Biochemist: This site on bacterial large ribosomal subunit protein uL18 mixes acidic side chains, aromatic rings and loop backbone. How does a nanobody cover the greasy parts while satisfying the polar ones?

The target sequence is: MRSVKLKKEQYLRRRKRSKKPFPVSGEYRLCVYKSAKHIEAQIIDDFNQTTLVAASSKEKAFSKEKINKSELASLVGKSLSERAKAKKVKKVYFDRNGFRYHGRIKSFAEASRKGGLEF

The starting nanobody is: QVQLQESGGGLVQAGGSLRLSCAASGTDISRYLMGWYRQAPGKERELVAGIASSGSLRYADSVKSRFTISRDNAKNTVYLQMNSLKPEDTAVYYCAAIRRYYGLKTYWGQGTQVTVSS

Computed backbone of the complex, before any changes:
């Protein structure tokens, strides 16, 4: 009886571990935030609670373009990934900050991945 | 409830070694960022060494090559091997576990004193 119970508990624990809700990740977190007009992102060093790189659609480099918000999100993602590469940051934990993975968030994420970030 | 218990501190002569342990309970630390921090009198707490869930390692410049962080997932324990100790390494050493899922949260141990005499 004890042996059978232990094996079932071990099986259930293995099954839970194999359902990993979060991928294995390094020390950095890519956090994204959006508002009605803007999208902003940071790569945060969670050991020291400091921002390593940031990019925001509020930057002057983006204000001259007549583009839709998804295209703007892609430009912010590209810019963030370039800045991350300069800091030798590649693997991150993507924190959507509660936003769904679609629309502007998806555009940002895909551009960031294309620029070399892994998440 | 996550709990962290440090041990292994003490008094040691300069040039000596100590091994700190941080035993965790209440969670599986393999999913956490695990770090050793230290705080000397009159100074702010600083990161000494860290290990991410990926296995990536992080060291403060002041301890690089002298200190080694490691993790034993079977024992749910993180270690700090401290070699070639210097008087400036004197501090209270804290273990931290940083959860990045279900909201950011840092859990701290109570600390263990390390004193390096000249």
């Amino acid at each position: 009886m004890r042996s059978v119970k232990l094996k079932k508990e071990q099986y259930l624990r293995r099954r839970k571990r194999s359902k990993k809700p979060f991928p294995v990740s390094g020390e950095y977190r890519l956090c994204v935030y959006k508002s009605a007009k803007h999208i902003e992102a940071q790569i945060i060093d969670d050991f020291n609670q400091t921002t390593l790189v940031a990019a925001s659609s509020k930057e002057k480099a983006f204000s001259k373009e007549k583009i839709n918000k998804s295209e703007l999100a892609s430009l912010v993602g590209k810019s963030l990934s370039e800045r991350a590469k300069a800091k030798k940051v590649k693997k991150v934990y993507f924190d959507r900050n509660g936003f769904r993975y679609h629309g502007r968030i998806k555009s940002f994420a895909e551009a960031s991945r294309k620029g070399g970030l892994e998440f | 409830q996550v709990q962290l218990q440090e041990s292994g501190g003490g008094l040691v002569q300069a040039g000596g070694s100590l091994r700190l342990s941080c035993a965790a309970s209440g969670t599986d630390i393999s999913r956490y960022l695990m770090g050793w921090y230290r705080q000397a009198p009159g100074k702010e707490r600083e990161l000494v060494a860290g290990i991410a869930s990926s296995g990536s390692l992080r060291y403060a410049d002041s301890v690089k090559s002298r200190f080694t962080i490691s993790r034993d997932n079977a024992k749910n324990t993180v270690y700090l091997q401290m070699n070639s100790l210097k008087p400036e390494d004197t501090a209270v050493y804290y273990c931290a576990a940083i959860r990045r899922y279900y909201g950011l949260k840092t859990y701290w141990g109570q600390g263990t004193q390390v004193t390096v005499s000249s």

Structural biologist: Every structure and outcome here is a computed prediction, untested by experiment. Numbering is sequential along each chain rather than by an antibody scheme. Initially, binder L33, L47 and I98 surround target F47, whose backbone hydrogen-bonds to binder Y37. Binder R58 forms salt bridges with target E27 and D45. Each trial alters the best nanobody so far, the baseline.

Biochemist: The first trial makes A52→K in CDR2 and R100→T in CDR3. What happens?

Structural biologist: A52 grazes target S25, G26 and E27. R100 hydrogen-bonds to target S25, G26 and Y93 and rests against D46 and Y93. The pair is predicted to destabilize the complex. K52 reaches target G26, E27 and F47, but T100 keeps only target D46, so lost hydrogen bonds may outweigh added packing.

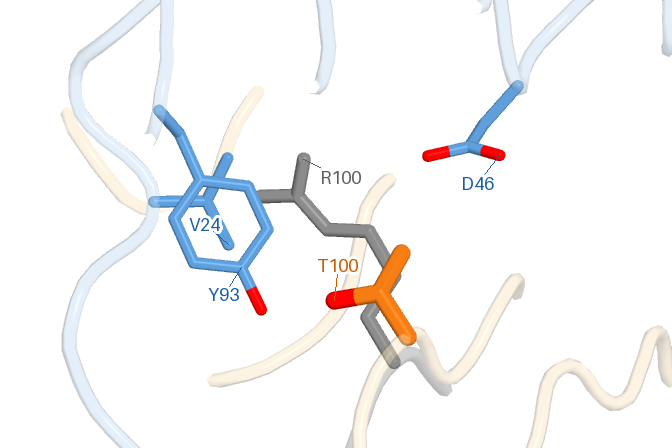
R100→T near target V24, D46 and Y93, with the old binder laid onto the new pose (old side chain gray, new orange, target blue). Only one of the repeated predictions is pictured each time, with dashes for its possible hydrogen bonds; the text follows the consensus of the predictions, so the two can differ.

Biochemist: What about S54→L with R100→H?

Structural biologist: S54, in CDR2, hydrogen-bonds to the backbone of target S25, another of R100's partners. These replacements are predicted to destabilize the complex. L54 lies against target V24 and H100 against target R29, probably a poor exchange for the hydrogen bonds both positions lose.

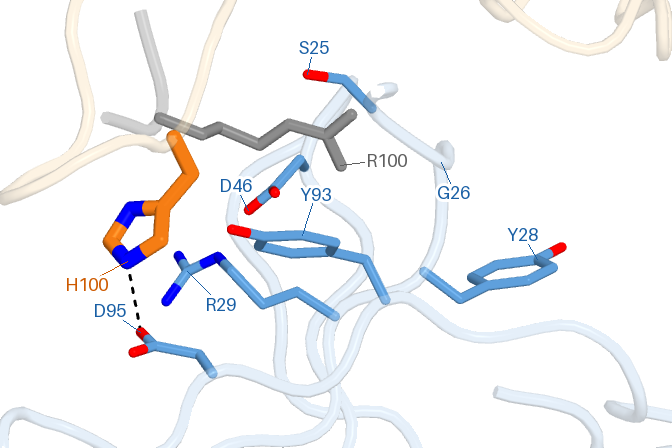
R100→H among target S25, G26, R29, D46 and Y93.

Biochemist: And G35→W with S53→Q?

Structural biologist: G35, in CDR1, lightly touches target F47, while S53 hydrogen-bonds to the backbone of target S25. The prediction is a strongly destabilized complex. No reliable pose emerges, so I can only infer that tryptophan crowds the space for the target's ring.

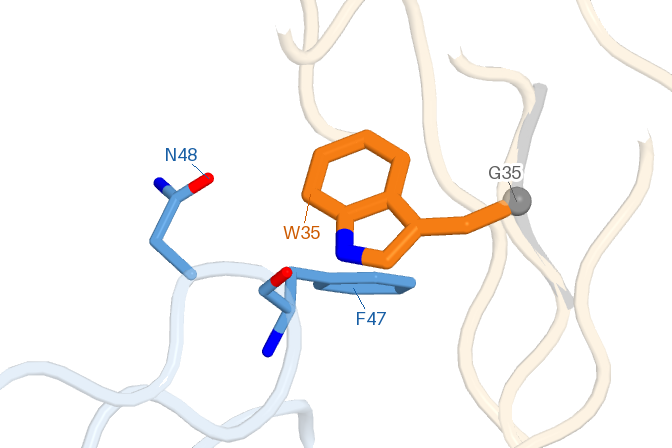
G35→W laid onto the baseline pose beside target F47 and N48.

Biochemist: How do R31→W and G35→M fare?

Structural biologist: Both lie in CDR1, where R31 brushes target K20 and P21 and G35 borders target F47. Together they are predicted to destabilize the complex greatly. The nanobody's placement is uncertain, though bulk at position 35 is again a suspect.

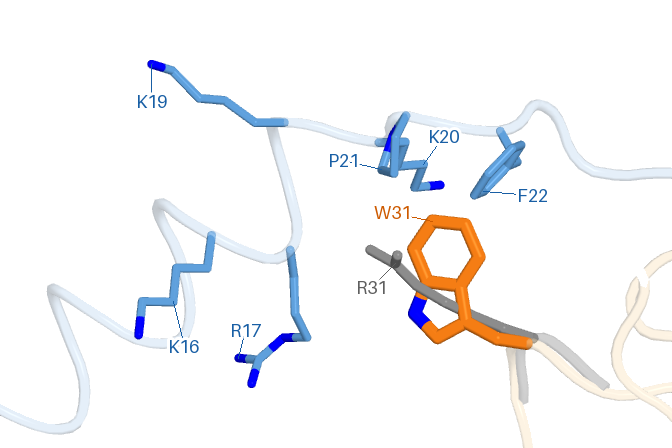
R31→W laid onto the baseline pose near target K20, P21 and F22.

Biochemist: Suppose CDR3 takes R100→S and Y101→N.

Structural biologist: R100 has its hydrogen-bond network, whereas Y101 only skims target Y93. This trial is predicted to destabilize the complex. S100 meets target R29 and N101 finds no lasting partner. Binder T106 gains a hydrogen bond to target Q49, apparently too little to replace the arginine's.

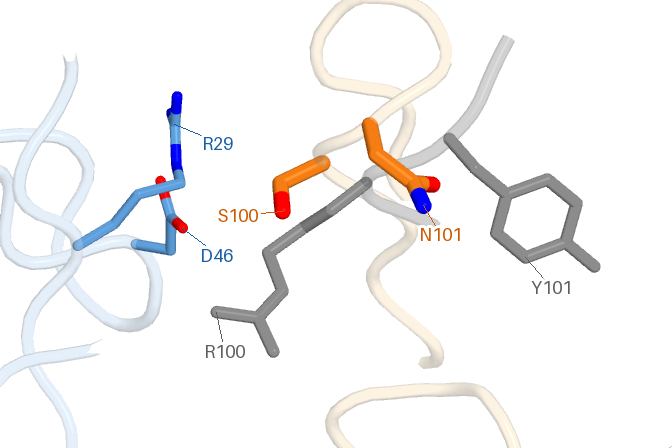
R100→S and Y101→N near target R29 and D46, with the old binder laid onto the new pose.

Biochemist: What do R100→L and Y102→N do?

Structural biologist: Unlike the well-connected R100, Y102 has no persistent target contact. The complex is predicted to be destabilized. L100 merely grazes target P23 and D46, and N102 stays unengaged. Leucine offers hydrocarbon but no side-chain hydrogen-bond donors, which this spot seems to need.

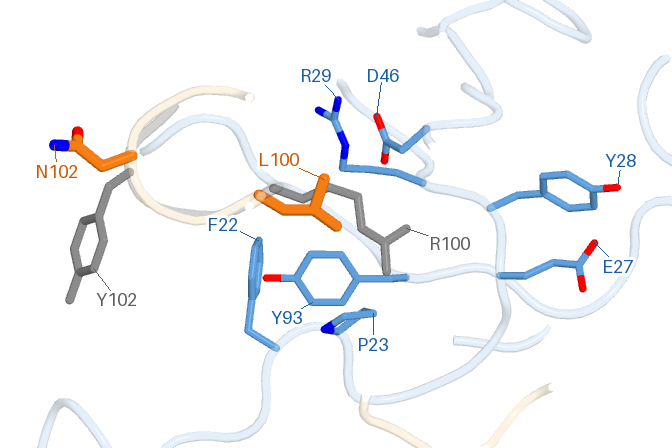
R100→L and Y102→N with target P23, R29, D46 and Y93.

Biochemist: And G50→H with S56→A, in CDR2?

Structural biologist: G50 sits at the edge of target F47, and S56 at the edge of target E27. A large destabilization is predicted. There is no dependable pose to inspect, but histidine may occupy room that glycine leaves for the phenyl ring.

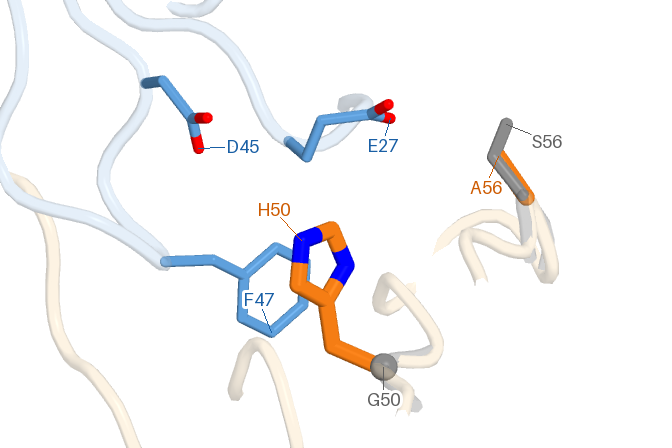
G50→H and S56→A laid onto the baseline pose near target E27, D45 and F47.

Biochemist: What comes of A52→L with Y102→R?

Structural biologist: A52 only just reaches target S25, G26 and E27, and Y102 has no steady partner. The pair is predicted to stabilize the complex, and both enter the baseline. L52 packs against target E27 and F47, and binder Y37 now leans on that ring too, although binder L33 and S54 lose some packing. R102 makes no lasting contact, so better enclosure of target F47 is the likeliest explanation, though neither replacement is tested alone.

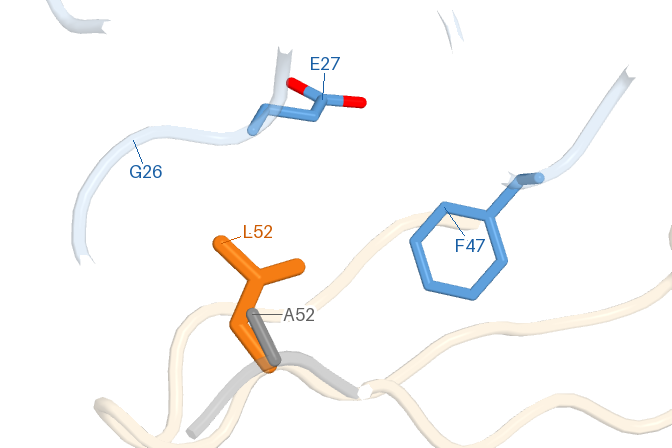
A52→L beside target G26, E27 and F47, with the old binder laid onto the new pose.

Biochemist: From there, what about R102→S and L104→Y?

Structural biologist: In CDR3, R102 is unengaged and L104 brushes target R29 and D46. This combination is predicted to destabilize the complex. Yet Y104 packs against both of those residues, and S102 grazes target Y93. The contacts do not explain the result.

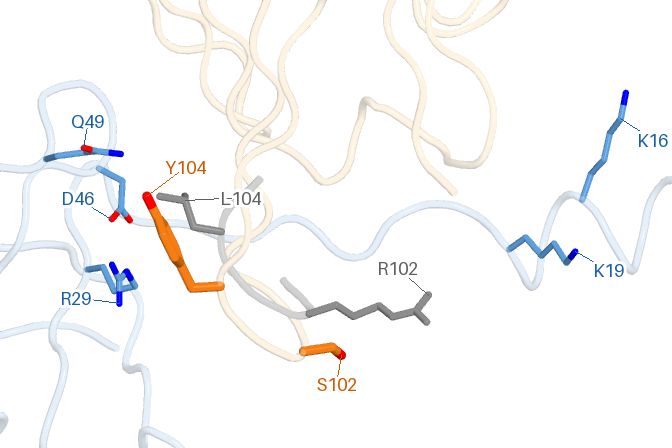
L104→Y and R102→S with target R29, D46 and Q49.

Biochemist: How about G50→V with R100→D?

Structural biologist: G50 borders target F47. In this baseline, R100 hydrogen-bonds to the backbone of target G26 and E27 and lies against D46 and Y93. The replacements are predicted to destabilize the complex severely, leaving no trustworthy pose. Aspartate plausibly repels the acidic patch, while valine may crowd the ring.

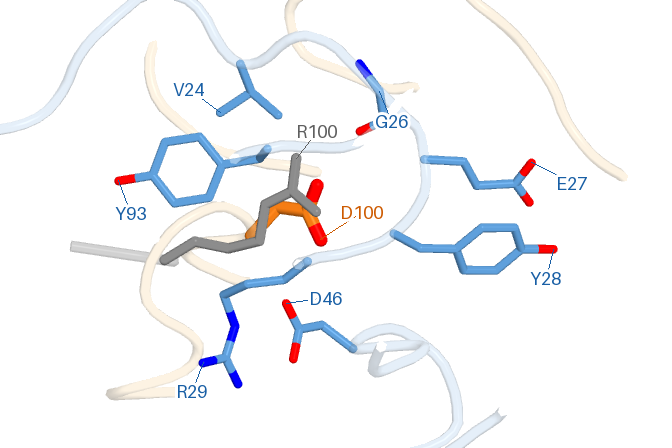
R100→D laid onto the baseline pose among target G26, E27, D46 and Y93.

Biochemist: And I98→V with L104→Y?

Structural biologist: I98, in CDR3, presses on target D46 and F47, while L104 skims target R29 and D46. Marked destabilization is predicted. V98 loses the ring, Y104 hydrogen-bonds to target D46, and the pose shifts. Binder R100 loses its hold on target G26, D46 and Y93 and approaches the positive target R29. Poorer packing and charge repulsion could both contribute.

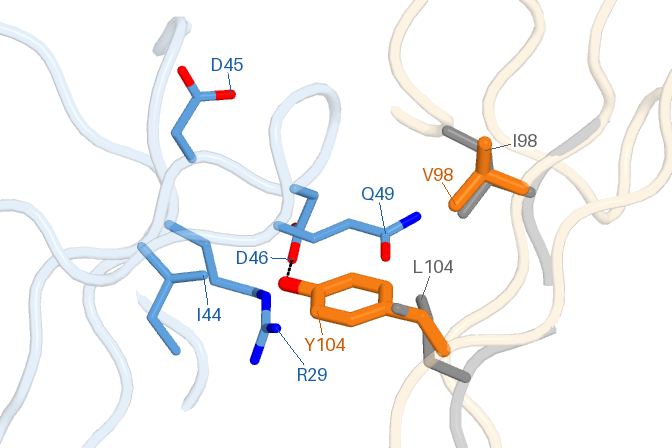
L104→Y and I98→V near target R29, D46 and Q49, with the old binder laid onto the new pose.

Biochemist: What follows from S53→V and R58→D?

Structural biologist: S53 now hydrogen-bonds to the backbone of target V24. R58, also in CDR2, pairs with target E27 and D45 and touches F47. This trial is predicted to destabilize the complex sharply. No pose is convincing, but putting a carboxylate where arginine bridges two others probably turns attraction into repulsion.

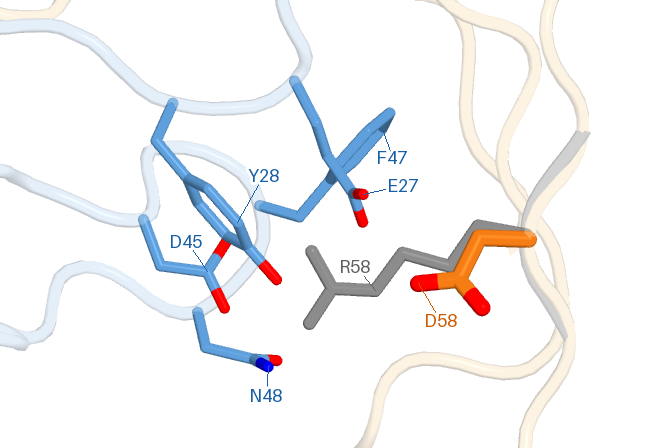
R58→D laid onto the baseline pose near target E27, D45 and F47.

Biochemist: What about S53→P with L104→A?

Structural biologist: S53 has that bond to target V24, and L104 has slight contact with target R29 and D46. These replacements are predicted to stabilize the complex, and both are carried forward. P53 gives up the hydrogen bond, while A104 settles against target D46. Binder R102 now meets target G98, and the backbone of binder G103 hydrogen-bonds to target D95. A smaller side chain may let CDR3 lie closer, and proline may stiffen CDR2, but their shares cannot be separated.

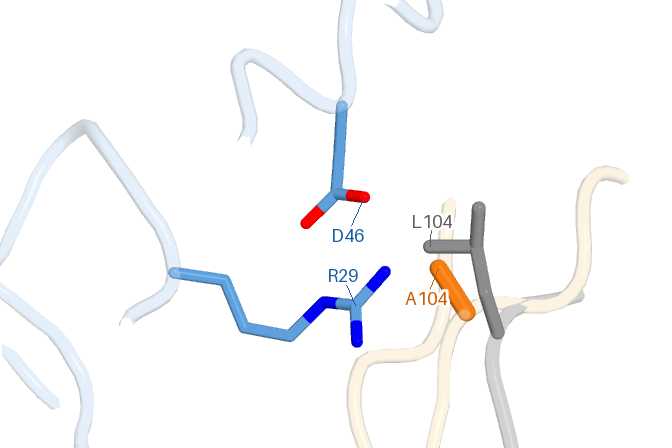
L104→A beside target R29 and D46.

Biochemist: How does that baseline take G35→L and R102→N?

Structural biologist: G35 lightly touches target F47, and R102 rests on target G98. The complex is predicted to be greatly destabilized, with no clear placement for the nanobody. Crowding of the ring would fit all three larger residues tried at position 35, although each has a companion replacement.

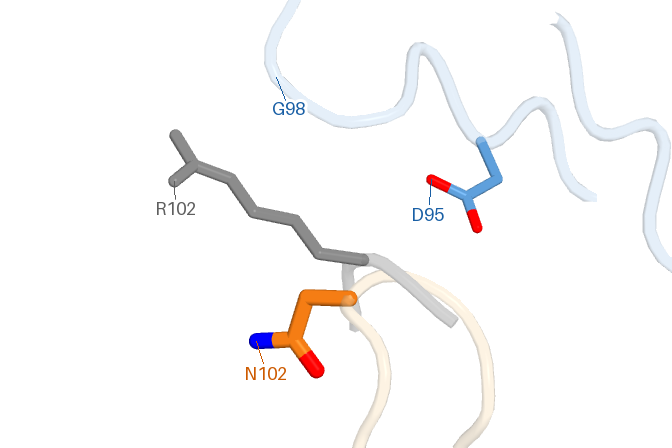
R102→N laid onto the baseline pose near target D95 and G98.

Biochemist: And S54→L with G103→V?

Structural biologist: S54 by now only brushes target S25, while G103 makes its backbone bond to target D95. Destabilization is the predicted result. L54 gains packing against target P23 and S25, but V103 disengages, and binder R102 and A104 lose their packing too. Glycine may permit a loop shape that branched valine resists.

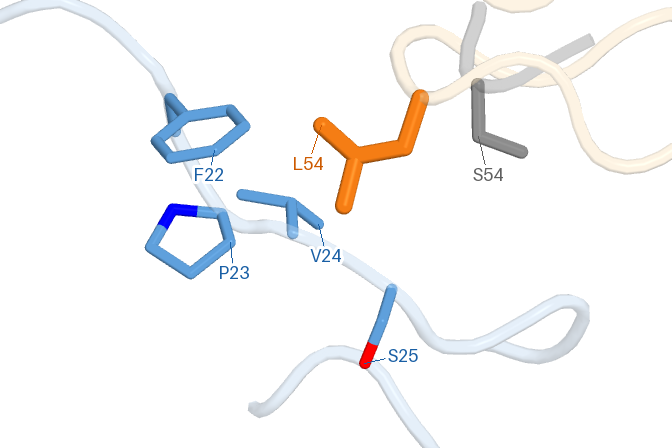
S54→L alongside target F22, P23, V24 and S25.

Biochemist: What happens with L52→Y and I98→F?

Structural biologist: Both flank target F47, with L52 also against target E27 and I98 against target D46. The pair is predicted to destabilize the complex substantially. Both aromatics keep those partners, and Y52 adds a hydrogen bond to the backbone of target E27, but the pose moves. Binder R58 leaves the ring, binder R100 trades its bond to target G26 for a salt bridge with D46, and binder R102 nears the like-charged target R15. The extra bulk seems to displace the surrounding interface.

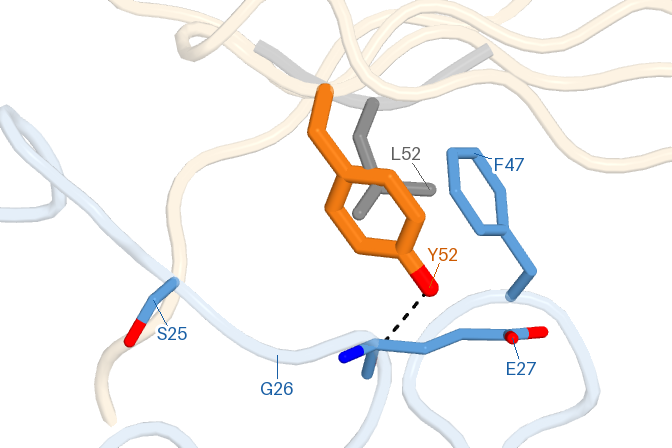
L52→Y beside target S25, G26, E27 and F47.

Biochemist: Which design comes out best overall?

Structural biologist: The one carrying A52→L, S53→P, Y102→R and L104→A. Together they are predicted to stabilize the complex greatly relative to the start, with a confidently modelled interface.

Its sequence is: QVQLQESGGGLVQAGGSLRLSCAASGTDISRYLMGWYRQAPGKERELVAGILPSGSLRYADSVKSRFTISRDNAKNTVYLQMNSLKPEDTAVYYCAAIRRYRGAKTYWGQGTQVTVSS

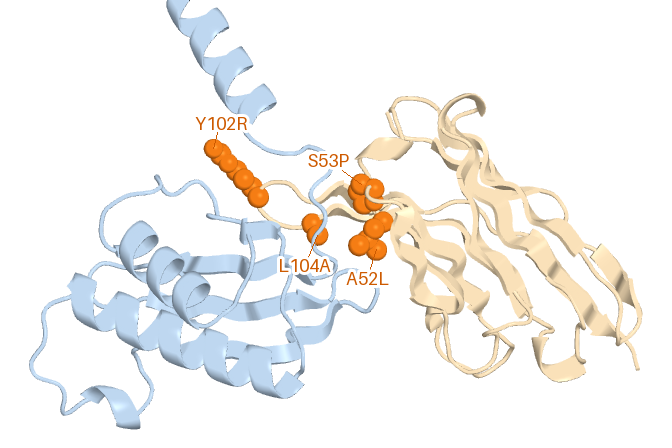
The whole final complex, with the target pale blue, the binder pale orange and side chains that differ from the start as orange spheres.

Biochemist: So what does this target want from a binder?

Structural biologist: The predictions favor a fitted pocket for target F47, lined by binder L33, Y37, L47, L52 and I98, with glycines at 35 and 50 apparently leaving room. They favor arginine at binder 58, to pair with target E27 and D45, and at 100, to reach the backbone of target G26 and E27. Small residues at binder 103 and 104 seem to help CDR3 meet target D95 and D46. Because replacements come in pairs, each preference is an inference. On that basis, avoid filling the glycine positions, putting aromatics at both 52 and 98, placing tyrosine at 104, or giving up R58 or R100, especially for an acid.